Student: How does the starting design sit on its target, a globin domain-containing protein from Phenylobacterium?

The target sequence is MADRGLVVWSLERVGELHGDPTPQVYARLFAASPELEGMFLLDRQGAARGAMLGHVIDTLIDLAGPKAYGANMIYAEMTNHQGLGVPPAQFVTFFDVVRSVFRELLGAEWTAEVDEAWDDTLRDVKSIVAKVEAAQAAA

The starting binder, an 85-residue minibinder, is GFDPKLAEAVLKGKIPLNVPVSFVVYLNEKYFIQFFVYRHPDGRFTVPLFVFERKGDEEDLKAAYNLQFDKDQLREFLKIMEKLS

Co-folded model of the target and the binder:
């Protein structure tokens, strides 16, 4: 059984070693999905980018722990992004991008146990997104 | 639940951009609605709305809607939700 506390640890550890990873996350996102860059042309100070990453981090912390509000956060955020033209598959990709950046930033500290913890947690994200898609189809 | 002061603050633009506020409306013993309001820079609003069925201690997501409103439509929507609450 994966130790999801390692997700929280990795988030804290990146902050200790590297500070705010927002620039690295969005550089990776735009490299993978250049079409998204236009959505942030007016965000010159990075406030919207920082807020979105903060929502992702809060969701991951909750899903790795109490599971009190993370599903609801995904429900709302996925639907909001759909209205802005971001399909669910691309919304899920943002979580994969965050994982990829954190793996790179932690290097050797990204152990197999950390990797498994992130796999397990992101499996829940994908399951929740699938539930929202099914609920939208049933509506 | 549904907080009328929060609803008024939303309509007056006193909530931050890209930070949702949420509302819960209990329809009956079996169903409730949770919806969120996102305020956008262009003066429009996105309202993700979710219908849940209560089954004992569990909540089952039955339907999801992506509502898009201008301010006047949001005002009408919030009046309806308040009446249901």
């Amino acid at each position: 059984m994966a130790d999801r506390g390692l997700v929280v640890w990795s988030l804290e550890r990146v902050g200790e070693l590297h500070g705010d990873p927002t620039p690295q996350v969005y550089a990776r996102l735009f490299a993978a999905s250049p079409e998204l860059e236009g959505m942030f042309l007016l965000d010159r100070q990075g406030a919207a980018r920082g807020a979105m990453l903060g929502h992702v981090i809060d969701t991951l912390i909750d899903l790795a722990g109490p599971k009190a509000y993370g599903a609801n956060m995904i429900y709302a955020e996925m639907t909001n992004h759909q209205g802005l033209g971001v399909p669910p598959a691309q919304f899920v990709t943002f979580f994969d991008v965050v994982r990829s950046v954190f793996r790179e930033l932690l290097g050797a500290e990204w152990t197999a146990e950390v990797d498994e913890a992130w796999d397990d947690t992101l499996r829940d994200v994908k399951s929740i997104v699938a539930k929202v898609e099914a609920a939208q189809a049933a509506a | 639940g549904f907080d009328p002061k929060l609803a008024e603050a939303v309509l007056k633009g006193k909530i931050p951009l890209n930070v949702p506020v949420s509302f819960v409306v209990y329809l009956n013993e079996k169903y409730f609605i949770q919806f969120f309001v996102y305020r956008h820079p262009d003066g429009r609003f996105t309202v993700p709305l979710f219908v849940f069925e209560r089954k004992g201690d569990e909540e089952d997501l039955k339907a999801a809607y992506n509502l898009q409103f201008d301010k006047d439509q949001l005002r009408e929507f919030l009046k309806i939700m308040e009446k249901l609450s």

Tutor: It lays a sheet across the target's helices. The binder's Phe36, Tyr38, Pro48, Phe50 and Phe52 cover the target's stretch from Asn72 to Asn80. Its fourth strand, including Leu61 and Ala64, meets the target's last helix around Ala135. All structures and binding outcomes here are computed predictions, not measurements.

Student: Is complex formation favoured by tyrosine in place of the binder's Ala63?

Tutor: Favoured, the prediction says. Alanine on the fourth strand touches only the target's Ala139, while tyrosine also reaches Ala138. The broad ring probably covers these small nonpolar residues better. This mutant becomes the working design.

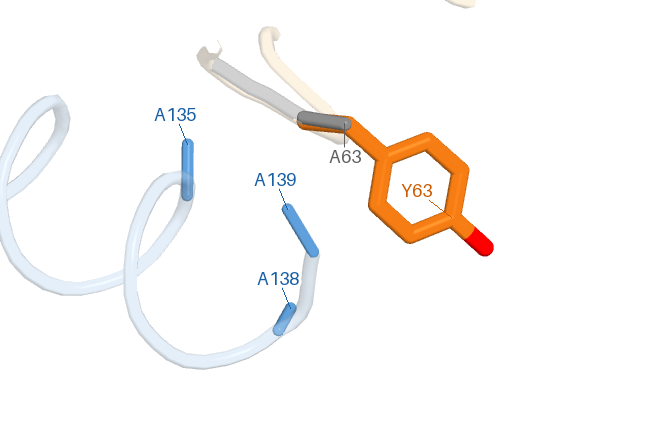
Tyrosine in place of Ala63 near the target's Ala135, Ala138 and Ala139, with the old side chain gray, the new one orange and target residues blue. Dashes in these pictures mark polar contacts in a single prediction; the text follows the consensus of the predictions, so the two can differ.

Student: Does isoleucine in place of Tyr63 leave affinity intact?

Tutor: No, predicted affinity drops. Isoleucine keeps the target's Ala139 but misses Ala138, and the binder's Thr46 loses its packing against the target's Asn80. Being hydrophobic seems insufficient without the ring's reach, so tyrosine stays.

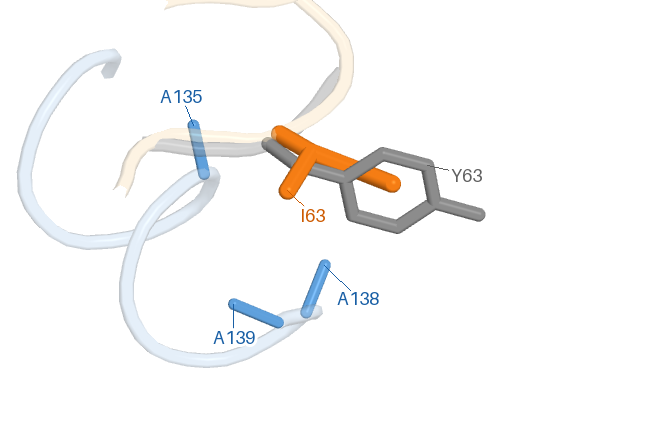
Isoleucine in place of Tyr63, with the target's Ala135, Ala138 and Ala139.

Student: Is binding better or worse with aspartate in place of Lys55?

Tutor: Neither; modelled binding is about equal. Neither side chain at this third-strand position steadily touches the target, which may explain why reversing the charge matters so little. Lysine stays.

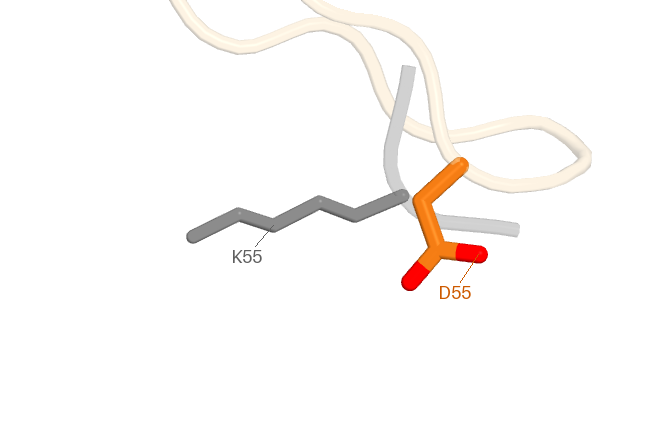
Aspartate in place of Lys55, with no target residue close enough to draw.

Student: How do glutamate in place of Leu61 and arginine in place of Asn66 alter the interaction?

Tutor: The predicted interaction is greatly diminished, with no reliable bound arrangement. In the working design, Leu61 nestles against the target's Tyr75, Val132 and Ala135, and Asn66 hydrogen-bonds to the backbone of its Thr79. Burying a charge in Leu61's greasy site is probably costly, but this mutant alone cannot separate the mutations. Neither is kept.

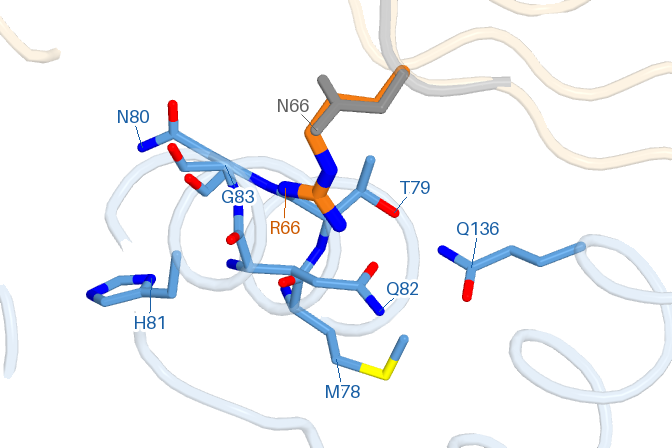
Arginine in place of Asn66, laid onto the earlier pose near the target's Thr79, Asn80, Gln82 and Gly83.

Student: Do asparagine in place of His40 and alanine in place of Tyr63 favour the complex?

Tutor: They disfavour it in the model, and both are dropped. His40's faint contact with the target's Asn80 disappears, position 63 loses Ala138, and the binder's Gln34 loses its hydrogen bond to the target's Asn72. The earlier comparison of alanine and tyrosine suggests the missing ring contributes.

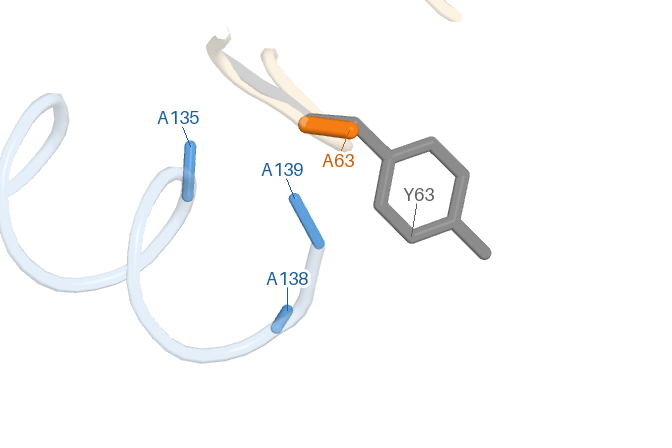
Alanine in place of Tyr63, with the target's Ala135, Ala138 and Ala139.

Student: Is affinity preserved with lysine in place of Arg44?

Tutor: Yes, predicted affinity is essentially intact. This third-strand position stays positively charged and has no lasting target contact either way. Arginine remains.

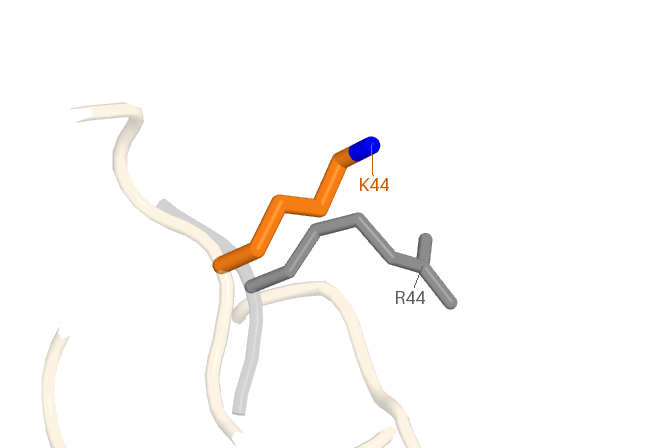
Lysine in place of Arg44, with no target residue within drawing range.

Student: With methionine in place of Gln34 and phenylalanine in place of Leu61, does the binder hold the target more or less tightly than the working design does?

Tutor: Far less tightly, by prediction, with no trustworthy pose, so neither is kept. Methionine cannot reproduce Gln34's hydrogen bond to the target's Asn72, and a rigid ring may crowd the site between its Tyr75, Val132 and Ala135. Either or both could be responsible.

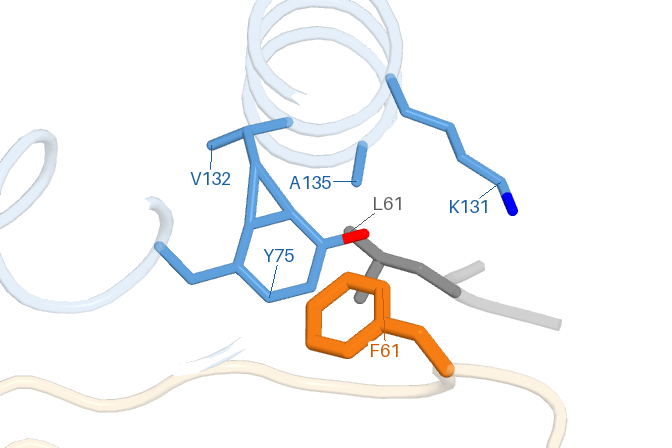
Phenylalanine in place of Leu61, with the target's Tyr75, Lys131, Val132 and Ala135.

Student: What does arginine in place of Asn66 do to the interaction on its own?

Tutor: The computed interaction is enhanced. Arginine gives up the hydrogen bond to the backbone of the target's Thr79, but still lies against that residue and extends to Gly83. Its long chain apparently offers enough to offset that, even with the binder's Thr46 no longer packing against Asn80. This also points to glutamate at 61 as the trouble in the earlier pair. Arg66 joins the working design.

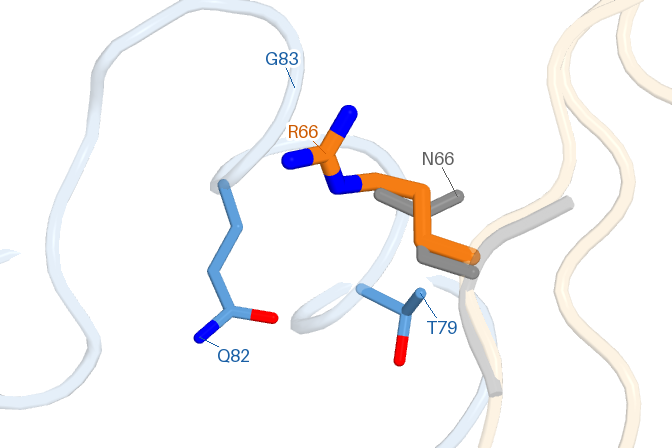
Arginine in place of Asn66, with the target's Thr79, Gln82 and Gly83.

Student: Is complex formation favoured or disfavoured by lysine in place of Phe52?

Tutor: Strongly disfavoured in the prediction, which finds no dependable pose. Phe52, on the third strand, rests against the target's Tyr75. A flexible, charged chain is probably a poor substitute for that aromatic packing. Phenylalanine stays.

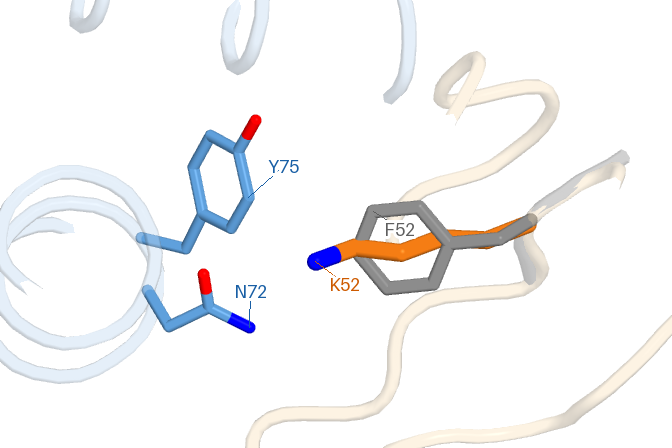
Lysine in place of Phe52, laid onto the earlier pose beside the target's Asn72 and Tyr75.

Student: Does affinity hold with histidine in place of Tyr38 and leucine in place of Ala64?

Tutor: No, predicted affinity falls sharply, and the binder's placement becomes uncertain. Tyr38 packs against the target's Ala76, Glu77 and Asn80 and hydrogen-bonds to Glu77 and the nearby backbone, which the shorter histidine may not reach. Ala64 sits against the target's Ala135 and Gln136, sharing a backbone hydrogen bond with Ala135, so leucine may not fit. Their effects cannot be separated, and both are discarded.

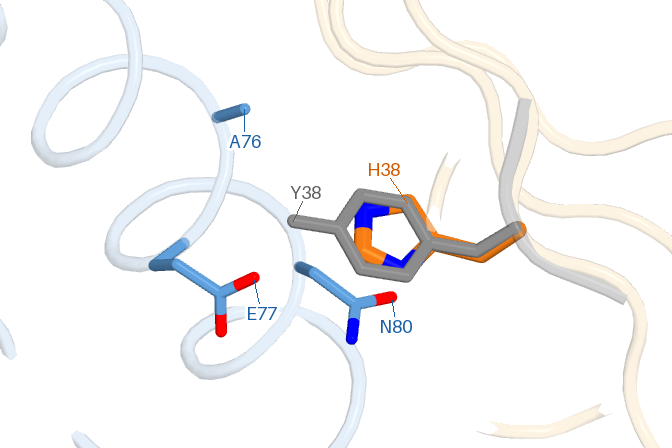
Histidine in place of Tyr38, laid onto the earlier pose with the target's Ala76, Glu77 and Asn80.

Student: Is binding better or worse with arginine in place of Phe50 and methionine in place of Arg66?

Tutor: Much worse in the model, with no convincing bound arrangement. Phe50 covers the target's Tyr75 and Ala76, and Arg66 lies along its Thr79 and Gly83. Putting a charge amid the aromatic patch is a plausible cause, though methionine may contribute. The working design is unchanged.

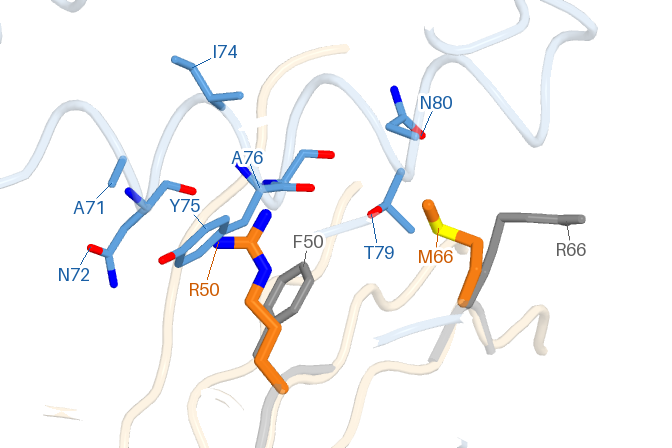
Arginine in place of Phe50 and methionine in place of Arg66, laid onto the earlier pose near the target's Tyr75, Ala76 and Thr79.

Student: How does valine in place of Leu61 alter the interaction?

Tutor: The predicted interaction is diminished. Valine still touches the target's Ala135 but loses Tyr75 and Val132. It seems too short to bridge the target's helices as leucine does, so leucine stays.

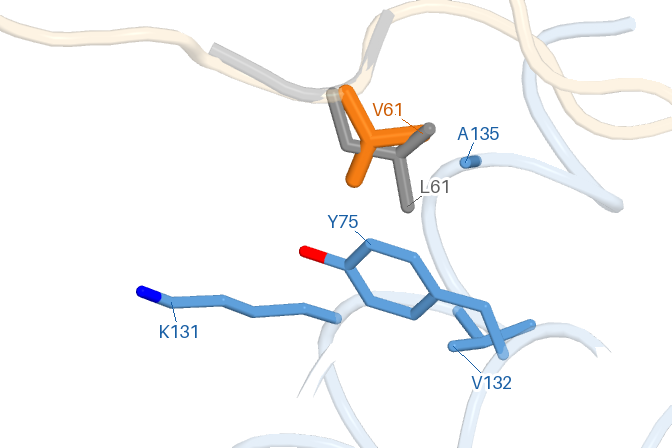
Valine in place of Leu61, with the target's Tyr75, Lys131, Val132 and Ala135.

Student: Do serine in place of Pro41 and leucine in place of Thr46 favour the complex?

Tutor: They are predicted to favour it. On the third strand, Thr46 only grazes the target's Asn80, whereas leucine packs against Thr79, Asn80 and Gly83. The binder's His40 now hydrogen-bonds to Asn80 and touches the target's Leu84, while Arg66 shifts from Gly83 to Gln82. Leucine plausibly fills a gap. Position 41 has no steady target contact, but serine could relax its loop, so the credit remains with the pair. Both enter the working design.

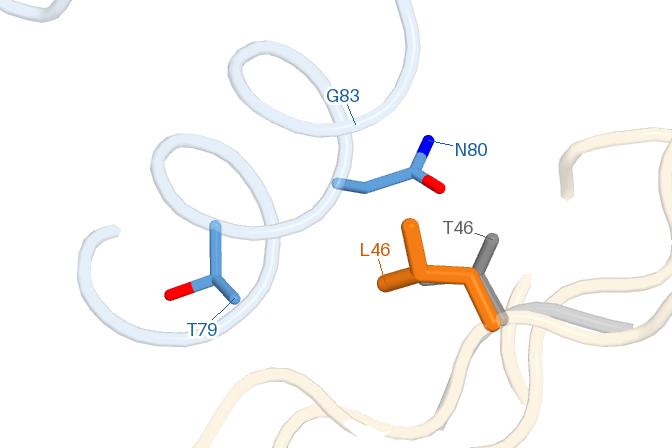
Leucine in place of Thr46, with the target's Thr79, Asn80 and Gly83.

Student: Do alanine in place of Lys12 and glutamate in place of Lys14 leave affinity intact?

Tutor: Yes, computed affinity barely moves. These positions, in the first helix and the following loop, stay clear of the target before and after. Neither mutation is adopted.

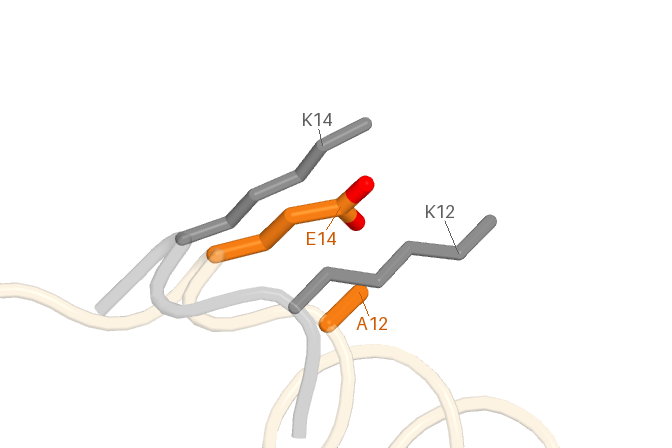
Alanine in place of Lys12 and glutamate in place of Lys14, with no target residue near enough to show.

Student: Is binding better or worse with glutamate in place of Lys14 and isoleucine in place of Lys62?

Tutor: Neither; predicted binding is about equal. Position 14 remains out of contact, and isoleucine, like lysine, merely brushes the target's Ala135 and Ala138, apparently gaining little from its greasiness. Both lysines stay.

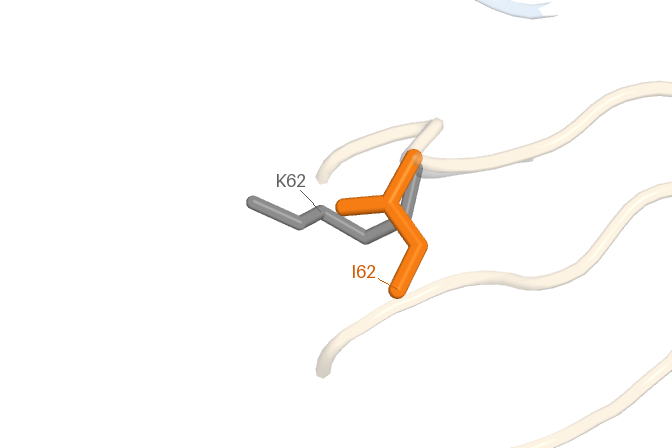
Isoleucine in place of Lys62, with no target residue close enough to draw.

Student: How does alanine in place of Lys12 alone affect the interaction?

Tutor: The modelled interaction is essentially unaltered, consistent with neither side chain holding any contact with the target. Lysine is retained.

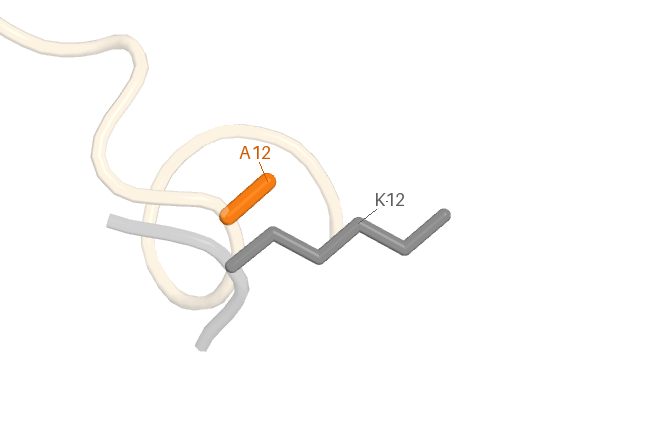
Alanine in place of Lys12, with no target residue within drawing range.

Student: Which design comes out best overall?

Tutor: The one carrying Ser41, Leu46, Tyr63 and Arg66. It is predicted to bind far better than the start, with a confidently modelled interface.

Its sequence is GFDPKLAEAVLKGKIPLNVPVSFVVYLNEKYFIQFFVYRHSDGRFLVPLFVFERKGDEEDLKYAYRLQFDKDQLREFLKIMEKLS

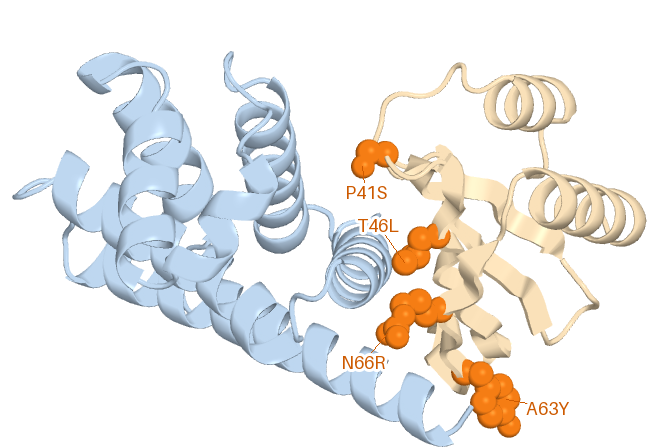
The whole final complex, with the target pale blue, the binder pale orange and the side chains that differ from the start as orange spheres.

Student: So what does this target want from a binder?

Tutor: The predictions favour a largely nonpolar sheet face: aromatic rings at 50 and 52 against the target's Tyr75, and leucine at 61 spanning Tyr75, Val132 and Ala135. Around that core, they favour tyrosine at 63 over the target's Ala138 and Ala139, arginine at 66 along Thr79, and Leu46, accompanied by Ser41, near Asn80 and Gly83.

The best design also keeps hydrogen bonds from Gln34, Tyr38 and His40 to the target's Asn72, Glu77 and Asn80 respectively, and a small Ala64 against Ala135, though none of these positions is tested alone.

The predictions argue against lysine at 52, valine at 61 and smaller side chains at 63. Paired mutations also caution against charge at 50 or 61 and extra bulk at 61 or 64. The mutations at 12, 14, 44, 55 and 62, which have little or no target contact, make little predicted difference.